Mutating an antibody Fv against a DUF433 protein

The target was a DUF433 domain-containing protein from Haloferacales.

Target sequence: MSVTIPVVSTPNVLGGKPRVEGTRVGVHQVGSLVREHDWSTAAVAEEFGLTADEIDAAIEYYESNPDEMEAIAAEADATRDRLTDVSRAP

Starting Fv, with heavy and light chains each numbered sequentially: VH: EVQLVQSGAEVKKPGASVKVSCKASGYTFTGYVIHWVRQAPGQGLEWIGGINPRNGHAFYRRKFQGRVTMTADTSTSTVYMELSSLRSEDTAVYYCARGLIGSPDFDYWGQGTLVTVSS VL: DVQVTQSPSSLSASVGDRVTITCRSSESIYDYFYNNDLSWYLHKPGKAPQLLIYEISNRASGVPDRFSGSGSGTDFTLTISSLQPEDFATYYCQQGRGRTATFGQGTKVEIK

Backbone model:
Amino acid sequence: MSVTIPVVSTPNVLGGKPRVEGTRVGVHQVGSLVREHDWSTAAVAEEFGLTADEIDAAIEYYESNPDEMEAIAAEADATRDRLTDVSRAP
Amino acid sequence: EVQLVQSGAEVKKPGASVKVSCKASGYTFTGYVIHWVRQAPGQGLEWIGGINPRNGHAFYRRKFQGRVTMTADTSTSTVYMELSSLRSEDTAVYYCARGLIGSPDFDYWGQGTLVTVSS
Amino acid sequence: DVQVTQSPSSLSASVGDRVTITCRSSESIYDYFYNNDLSWYLHKPGKAPQLLIYEISNRASGVPDRFSGSGSGTDFTLTISSLQPEDFATYYCQQGRGRTATFGQGTKVEIK
């Protein structure tokens, strides 16, 4: 039996969204950086304090759960738009 | 109940090393990171770095890179912080605290360990 | 590295006063690629720091409702609506970004 890198979900961290255990670093965050924004795994590892195995596990989950990732992306876009509008008050 | 219990006070000479322990209980040790924070006399809190006990991966504030080493022993649920090449300005109370990488909500803290560096 | 600056460095107030402490960060917490956050701590002499506020405005367990946090972007505020004798302490904000965490320099609150 191989050792699995924990991807966990808990209600009080990132609203229950999947994350790398021990971190506030989301699976969607890692997957989108690497797959959609062309970050290297080395850059993600250095910036967020992750190991290569943790990044690989996050990417595997990201690619295996596209509907969940799409829902998370839509929620993140809506939240960012609301917070950006408040911070740019004329 | 979550507890972090640190080793006792240390007195060291300049150039020596100190190793402070932090024993965790009351939660799943490998599910959280242990951070280290210090406060020198008359100064504010200063984050040093942290370690993920699940895989032993440590990360440090750049200022301490090369002088600090953090390790974890999952069999005893204990984290260690070793600071080398001590100087008088390293005199401080050193705290361990439980948290997550990327989250500034350290919810449980050790009692603190006074390290005094004097000739 | 992120720079975090608190204002004021110290203040004196009477029991019952409203106290406001500000925190300014060199890096906005609004970033598509980072799930950054800001917290507030209370630190009394001889005790470990105590988490008061997490995620800008959420009170930690057991924290009285006279403590509130607010802010956005780079500017954040801790408010104590009616200062009590036990609120004599130094207060710190802390911002996380990526793997790092940065404390402000602290605000000492003295009871008159």

Nothing here was measured in an experiment; the structures and the effects on binding are all computational predictions.

The first round put glutamate in place of light Asp37, which only grazed target Arg24. Predicted binding was about the same, so the starting design remained the parent, the best design so far and the basis for the next mutation. The longer side chain lay against Arg24 and formed a salt bridge. That arginine already had a partner in light Glu55, which may be why another added little.

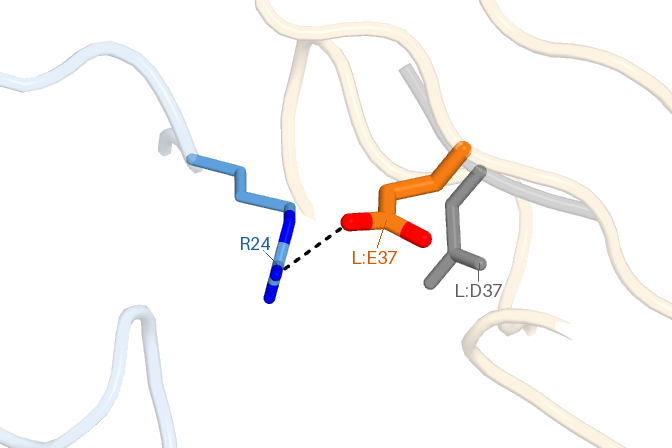
Glutamate in place of light Asp37 beside target Arg24, with the old side chain gray, the new one orange and the target blue. Only one of the repeated predictions is pictured each time, with dashes for its possible hydrogen bonds; the text goes by what most predictions agree on, which may be fewer bonds.

Round two tried asparagine in place of light Arg99, which hydrogen-bonded to the backbone of target Glu46 and Glu47 and rested on Phe48 and Gly49. The variant was predicted to bind about as tightly, and the parent stayed. Asparagine kept all but the Gly49 contact, while light Tyr32 gained a hydrogen bond to target His37. Those backbone bonds apparently did not require arginine.

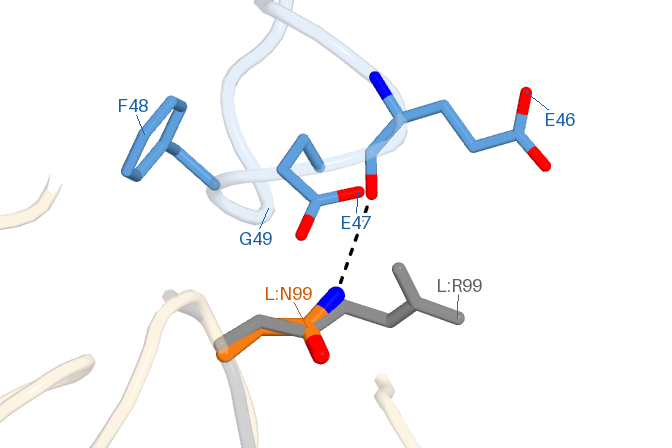
Asparagine in place of light Arg99, with target Glu46, Glu47, Phe48 and Gly49.

Next came tryptophan in place of light Phe33, whose ring lay against target Leu33 and His37 while its backbone bonded to Gln29. This was predicted to weaken binding greatly and was dropped. The variant could not be placed reliably on the target, so we can only infer that the larger ring was too bulky for this spot.

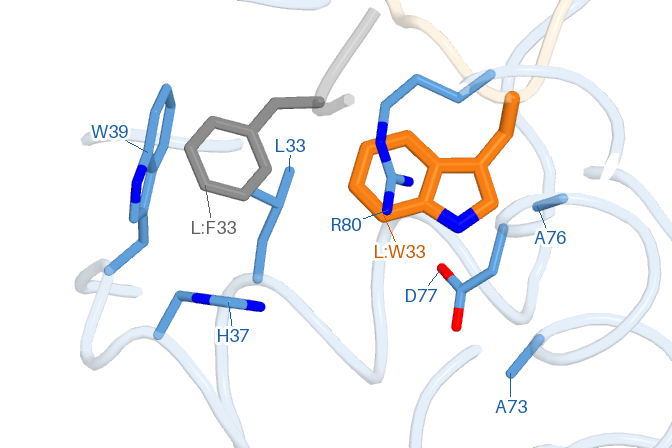
Tryptophan in place of light Phe33, overlaid on the parent's pose near target Leu33, His37, Trp39 and Arg80.

Round four combined aspartate in place of heavy Thr30, asparagine in place of heavy Tyr32, tryptophan in place of heavy Leu100 and histidine in place of light Asn35. The first two had no lasting target contact. Leu100 touched target Val13, Gly22 and Thr23, while Asn35 touched target Leu14 and hydrogen-bonded to Arg24 and Gln29.

Together they were predicted to leave binding much as it was, and none was kept. In a shifted pose, tryptophan covered target Gly22, Thr23 and Arg24, and heavy Asp105 gained a salt bridge to Arg24, but histidine retained only Leu14. Gains and losses may have cancelled.

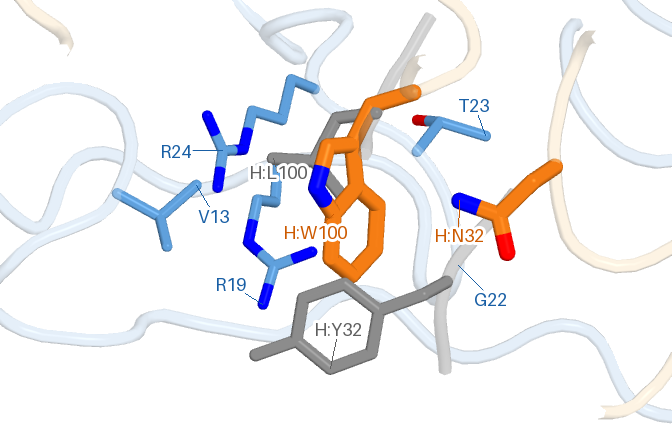
Tryptophan in place of heavy Leu100 and asparagine in place of heavy Tyr32, with target Val13, Arg19, Gly22, Thr23 and Arg24.

Round five put tyrosine in place of heavy Val33, glutamine in place of heavy Arg54, arginine in place of light Tyr30 and asparagine in place of light Gly98. Arg54 had touched target Pro6 and formed salt bridges with Glu21 and Glu54, and Tyr30 had rested on target Leu83. Val33 only brushed target Gly22, as Gly98 did target Glu47 and Phe48.

The combination was predicted to bind far more weakly and was discarded. No dependable pose emerged. Lost charge pairing and crowding at the two small residues are both plausible, but no single mutation can be blamed.

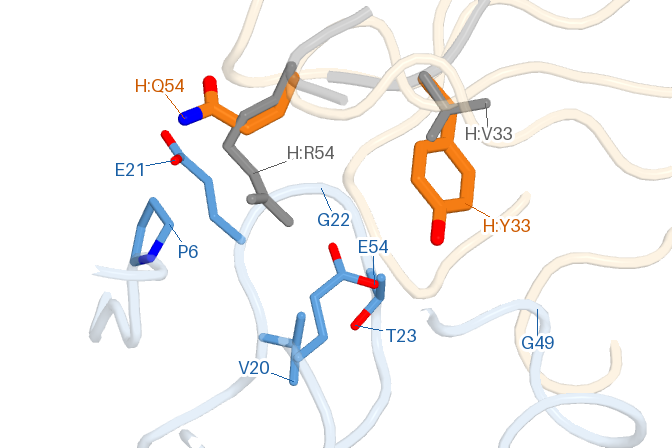
Glutamine in place of heavy Arg54 and tyrosine in place of heavy Val33, overlaid on the parent's pose near target Pro6, Glu21, Gly22 and Glu54.

In round six, arginine went in place of light Gly98, at the fringe of target Glu47 and Phe48. The prediction was weaker binding, so glycine stayed. The variant's placement was uncertain, but a lack of room for a side chain would fit both this result and the previous one.

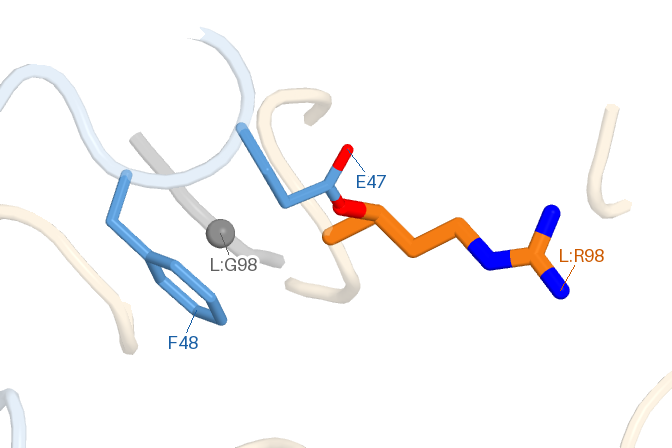
Arginine in place of light Gly98, with target Glu47 and Phe48.

Round seven brought arginine in place of heavy Tyr32, isoleucine in place of both heavy Leu100 and light Tyr34, and serine in place of light Asn36. Tyr34 had lain against target Glu47 and Phe48, hydrogen-bonding to the glutamate. Leu100 touched target Val13, Gly22 and Thr23, Asn36 skimmed target Arg24, and heavy Tyr32 had no stable contact.

This set was predicted to weaken binding sharply, and the parent was retained. There was no trustworthy pose to inspect. Losing the ring and hydroxyl of Tyr34 is a reasonable suspect, although that mutation was not tested alone.

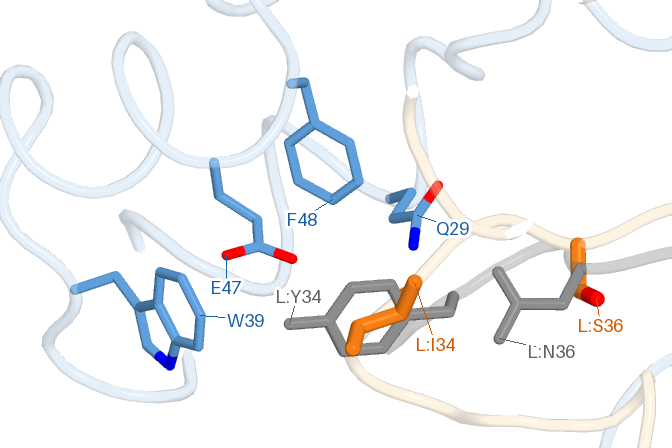
Isoleucine in place of light Tyr34 and serine in place of light Asn36, with target Gln29, Trp39, Glu47 and Phe48.

Round eight put arginine in place of heavy His57, methionine in place of heavy Leu100, glycine in place of heavy Ser103 and phenylalanine in place of light Tyr32. On the target, His57 had scarcely reached Gly49 and Leu50, Leu100 had met Val13, Gly22 and Thr23, Ser103 had leaned on Arg24, and Tyr32 had touched His37 and Arg80.

The variant was predicted to bind more tightly and became the parent. The pose shifted, and Arg57 formed a salt bridge with target Glu46. Methionine lay along target Thr23 and Arg24, glycine hardly met Arg24, and phenylalanine kept His37. Light Tyr54 also gained contact with target Asn12, and light Glu55 with target Val13. The new charge pair is an attractive explanation, but the credit belongs to the four mutations together.

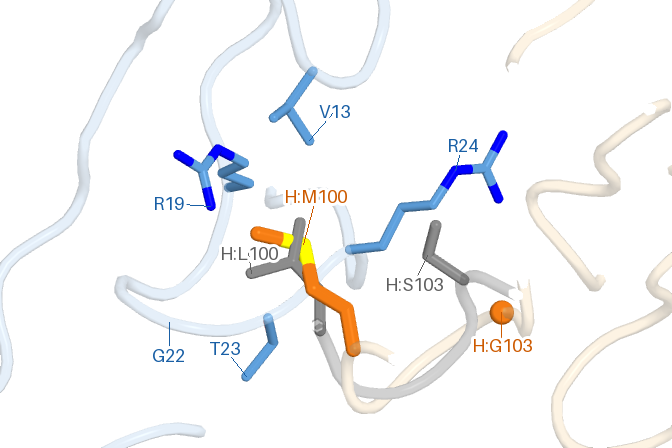
Methionine in place of heavy Leu100 and glycine in place of heavy Ser103, with target Val13, Arg19, Gly22, Thr23 and Arg24.

Round nine tried phenylalanine in place of light Tyr30, which now sat against Thr79 and Arg80 in a target helix. Removing the hydroxyl was predicted to weaken binding, so tyrosine remained. The new ring met target Leu83 instead. The hydroxyl may have helped position the ring, though no specific hydrogen bond accounted for that.

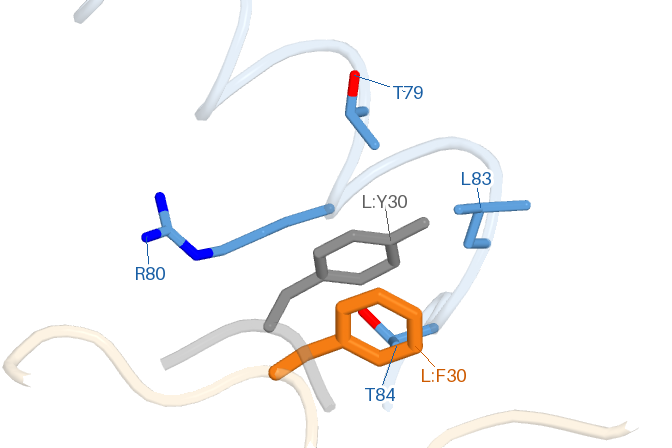
Phenylalanine in place of light Tyr30, with target Thr79, Arg80, Leu83 and Thr84.

Round ten placed histidine in place of heavy Pro104, which had no consistent contact with the target. The mutation was predicted to strengthen binding and was carried forward. Histidine made no consistent contact either, so contacts did not explain the gain. Proline restricts the backbone, and removing it may have let the third heavy-chain binding loop settle more favorably.

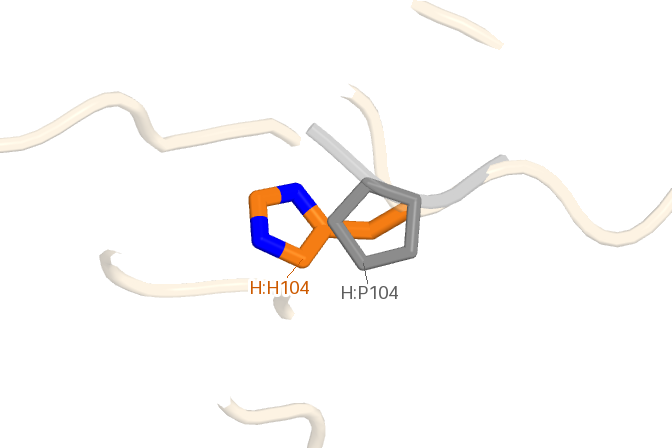
Histidine in place of heavy Pro104, with no target residue near enough to draw.

Round eleven combined tyrosine in place of heavy Arg54, histidine in place of light Tyr30, methionine in place of light Asp31 and aspartate in place of light Glu55. Arg54 had paired with target Glu54 and bonded to the Gly49 backbone. Tyr30 covered target Thr79, Arg80 and Leu83, and Asp31 grazed that arginine. Glu55 paired with target Arg24, touched Val13 and bonded to the Leu14 backbone.

Much weaker binding was predicted, and the set was rejected. Tyrosine and methionine found no stable contact, histidine just reached Leu83, and the shorter aspartate kept only the Arg24 salt bridge. New contacts elsewhere, including light Ser72 on target Leu83, apparently could not offset such widespread losses.

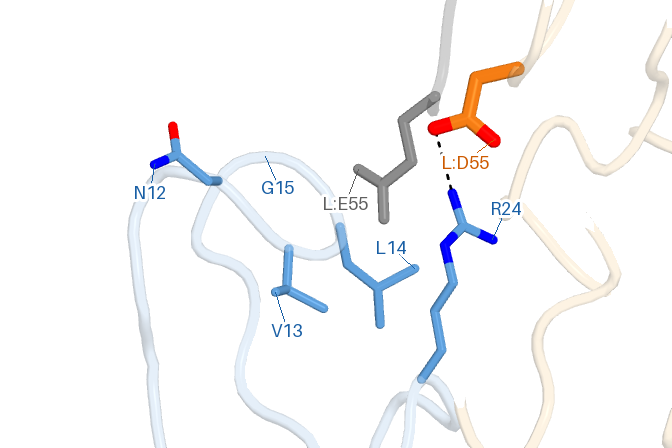
Aspartate in place of light Glu55, with target Asn12, Val13, Leu14, Gly15 and Arg24.

Round twelve put threonine in place of light Asn58, which only brushed target Asn12. Predicted binding hardly moved, and the parent stood. Threonine's contact was equally faint, as might be expected at the edge of an interface, although heavy Arg57 gained a hydrogen bond to the backbone of target Glu46.

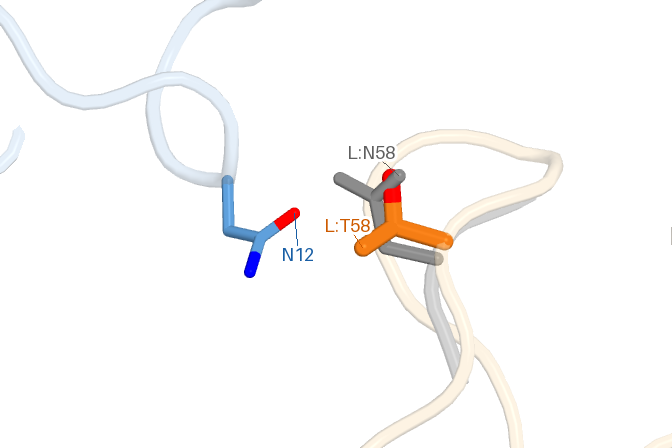
Threonine in place of light Asn58, with target Asn12.

Then came histidine in place of heavy Asn55, which had made glancing contact with target Ala45 and Gly49. This variant was predicted to bind more weakly and was set aside. Yet histidine pressed against Gly49 and hydrogen-bonded to the backbone of target Leu50. The added contacts did not explain the loss; fitting the ring may have carried a cost of its own.

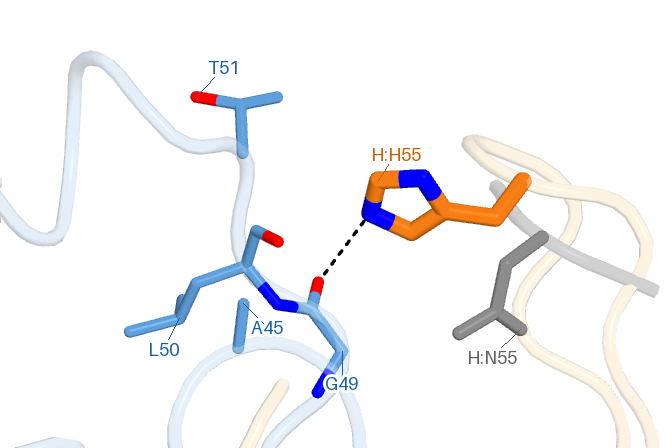
Histidine in place of heavy Asn55, with target Ala45, Gly49, Leu50 and Thr51.

Round fourteen returned to histidine in place of light Asn35, this time alone. In this parent the asparagine hydrogen-bonded to target Gln29. The mutation was predicted to weaken binding severely and was not kept. Histidine still bonded to Gln29 and touched target Leu14, but light Glu55 lost target Val13, and light Arg99 lost a salt bridge to target Glu47. The ring may have disturbed the wider fit, a cost that the different pose and companion mutations of round four could have masked.

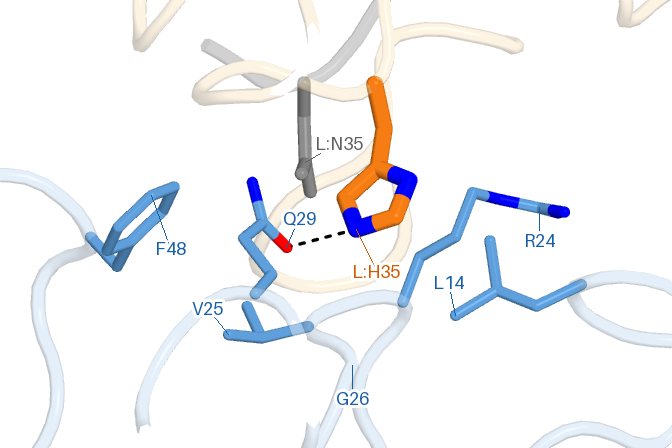
Histidine in place of light Asn35, with target Leu14, Arg24, Gln29 and Phe48.

Round fifteen tested isoleucine in place of heavy Gly103, which lay just within reach of target Arg24. The result was predicted to bind far more weakly, so glycine stayed. No reliable pose was found. Serine and glycine had both been accommodated here, suggesting that a bulky, branched side chain crowded the site or distorted the loop.

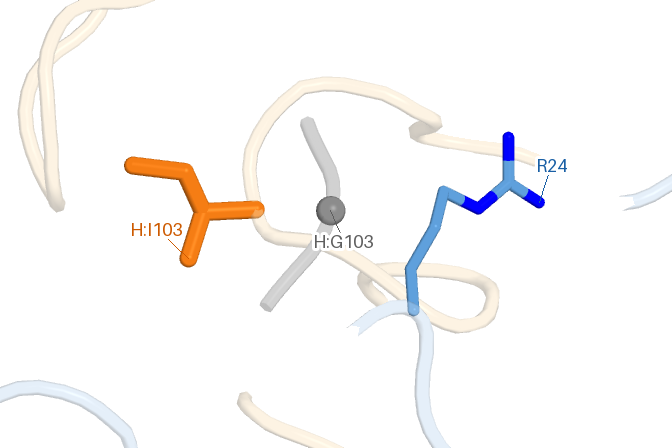
Isoleucine in place of heavy Gly103, overlaid on the parent's pose beside target Arg24.

Round sixteen put aspartate in place of light Phe32, whose ring rested on target His37 and Arg80. This was predicted to strengthen binding, and the variant became the parent. Aspartate exchanged those ring contacts for a salt bridge with Arg80, suggesting that a complementary charge suited this spot better than an aromatic surface.

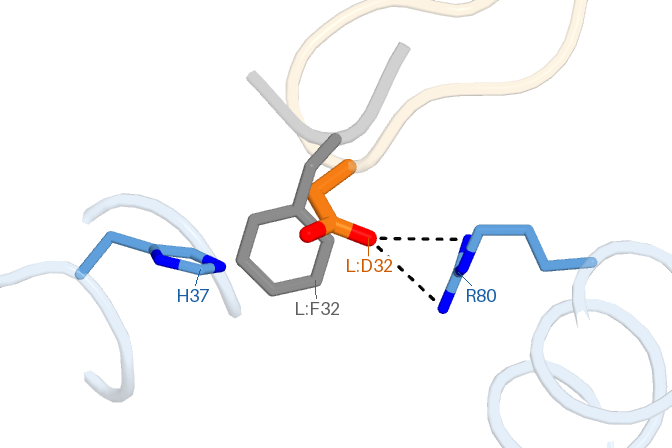
Aspartate in place of light Phe32, with target His37 and Arg80.

That design was the best overall, carrying heavy Arg57, Met100, Gly103 and His104 together with light Asp32. It was predicted to bind far more tightly than the starting Fv, and its interface was modelled with confidence.

Final sequence: VH: EVQLVQSGAEVKKPGASVKVSCKASGYTFTGYVIHWVRQAPGQGLEWIGGINPRNGRAFYRRKFQGRVTMTADTSTSTVYMELSSLRSEDTAVYYCARGMIGGHDFDYWGQGTLVTVSS VL: DVQVTQSPSSLSASVGDRVTITCRSSESIYDDFYNNDLSWYLHKPGKAPQLLIYEISNRASGVPDRFSGSGSGTDFTLTISSLQPEDFATYYCQQGRGRTATFGQGTKVEIK

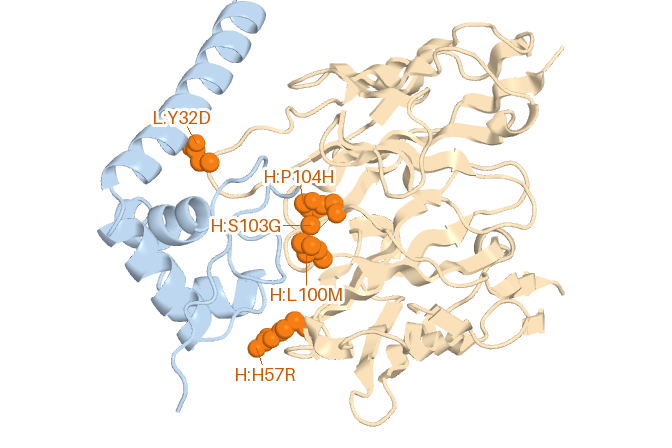
The final complex, with the target pale blue, the binder pale orange and side chains that differ from the start as orange spheres.

So what did this target want from a binder? The predictions favored matched charges: heavy Arg54 and Arg57 facing target Glu54 and Glu46, and light Glu55 and Asp32 facing target Arg24 and Arg80. Light Arg99 also paired with target Glu47, although asparagine had served about as well early on. Along the target loop from Gly22 to Arg24, they favored hydrophobic heavy Met100 and Ile101, the latter bonding backbone to backbone, with a small residue at heavy 103 and histidine over proline at heavy 104.

In the light chain, the favored design kept Tyr30 against target Thr79 and Leu83, Phe33 against target Leu33 and His37, Tyr34 against target Glu47 and Phe48, and the compact amide of Asn35 bonded to target Gln29. The predictions argued against extra bulk at light 33, 35 and 98 or heavy 55 and 103, and against removing the hydroxyl of light Tyr30. An added contact did not by itself mean tighter predicted binding.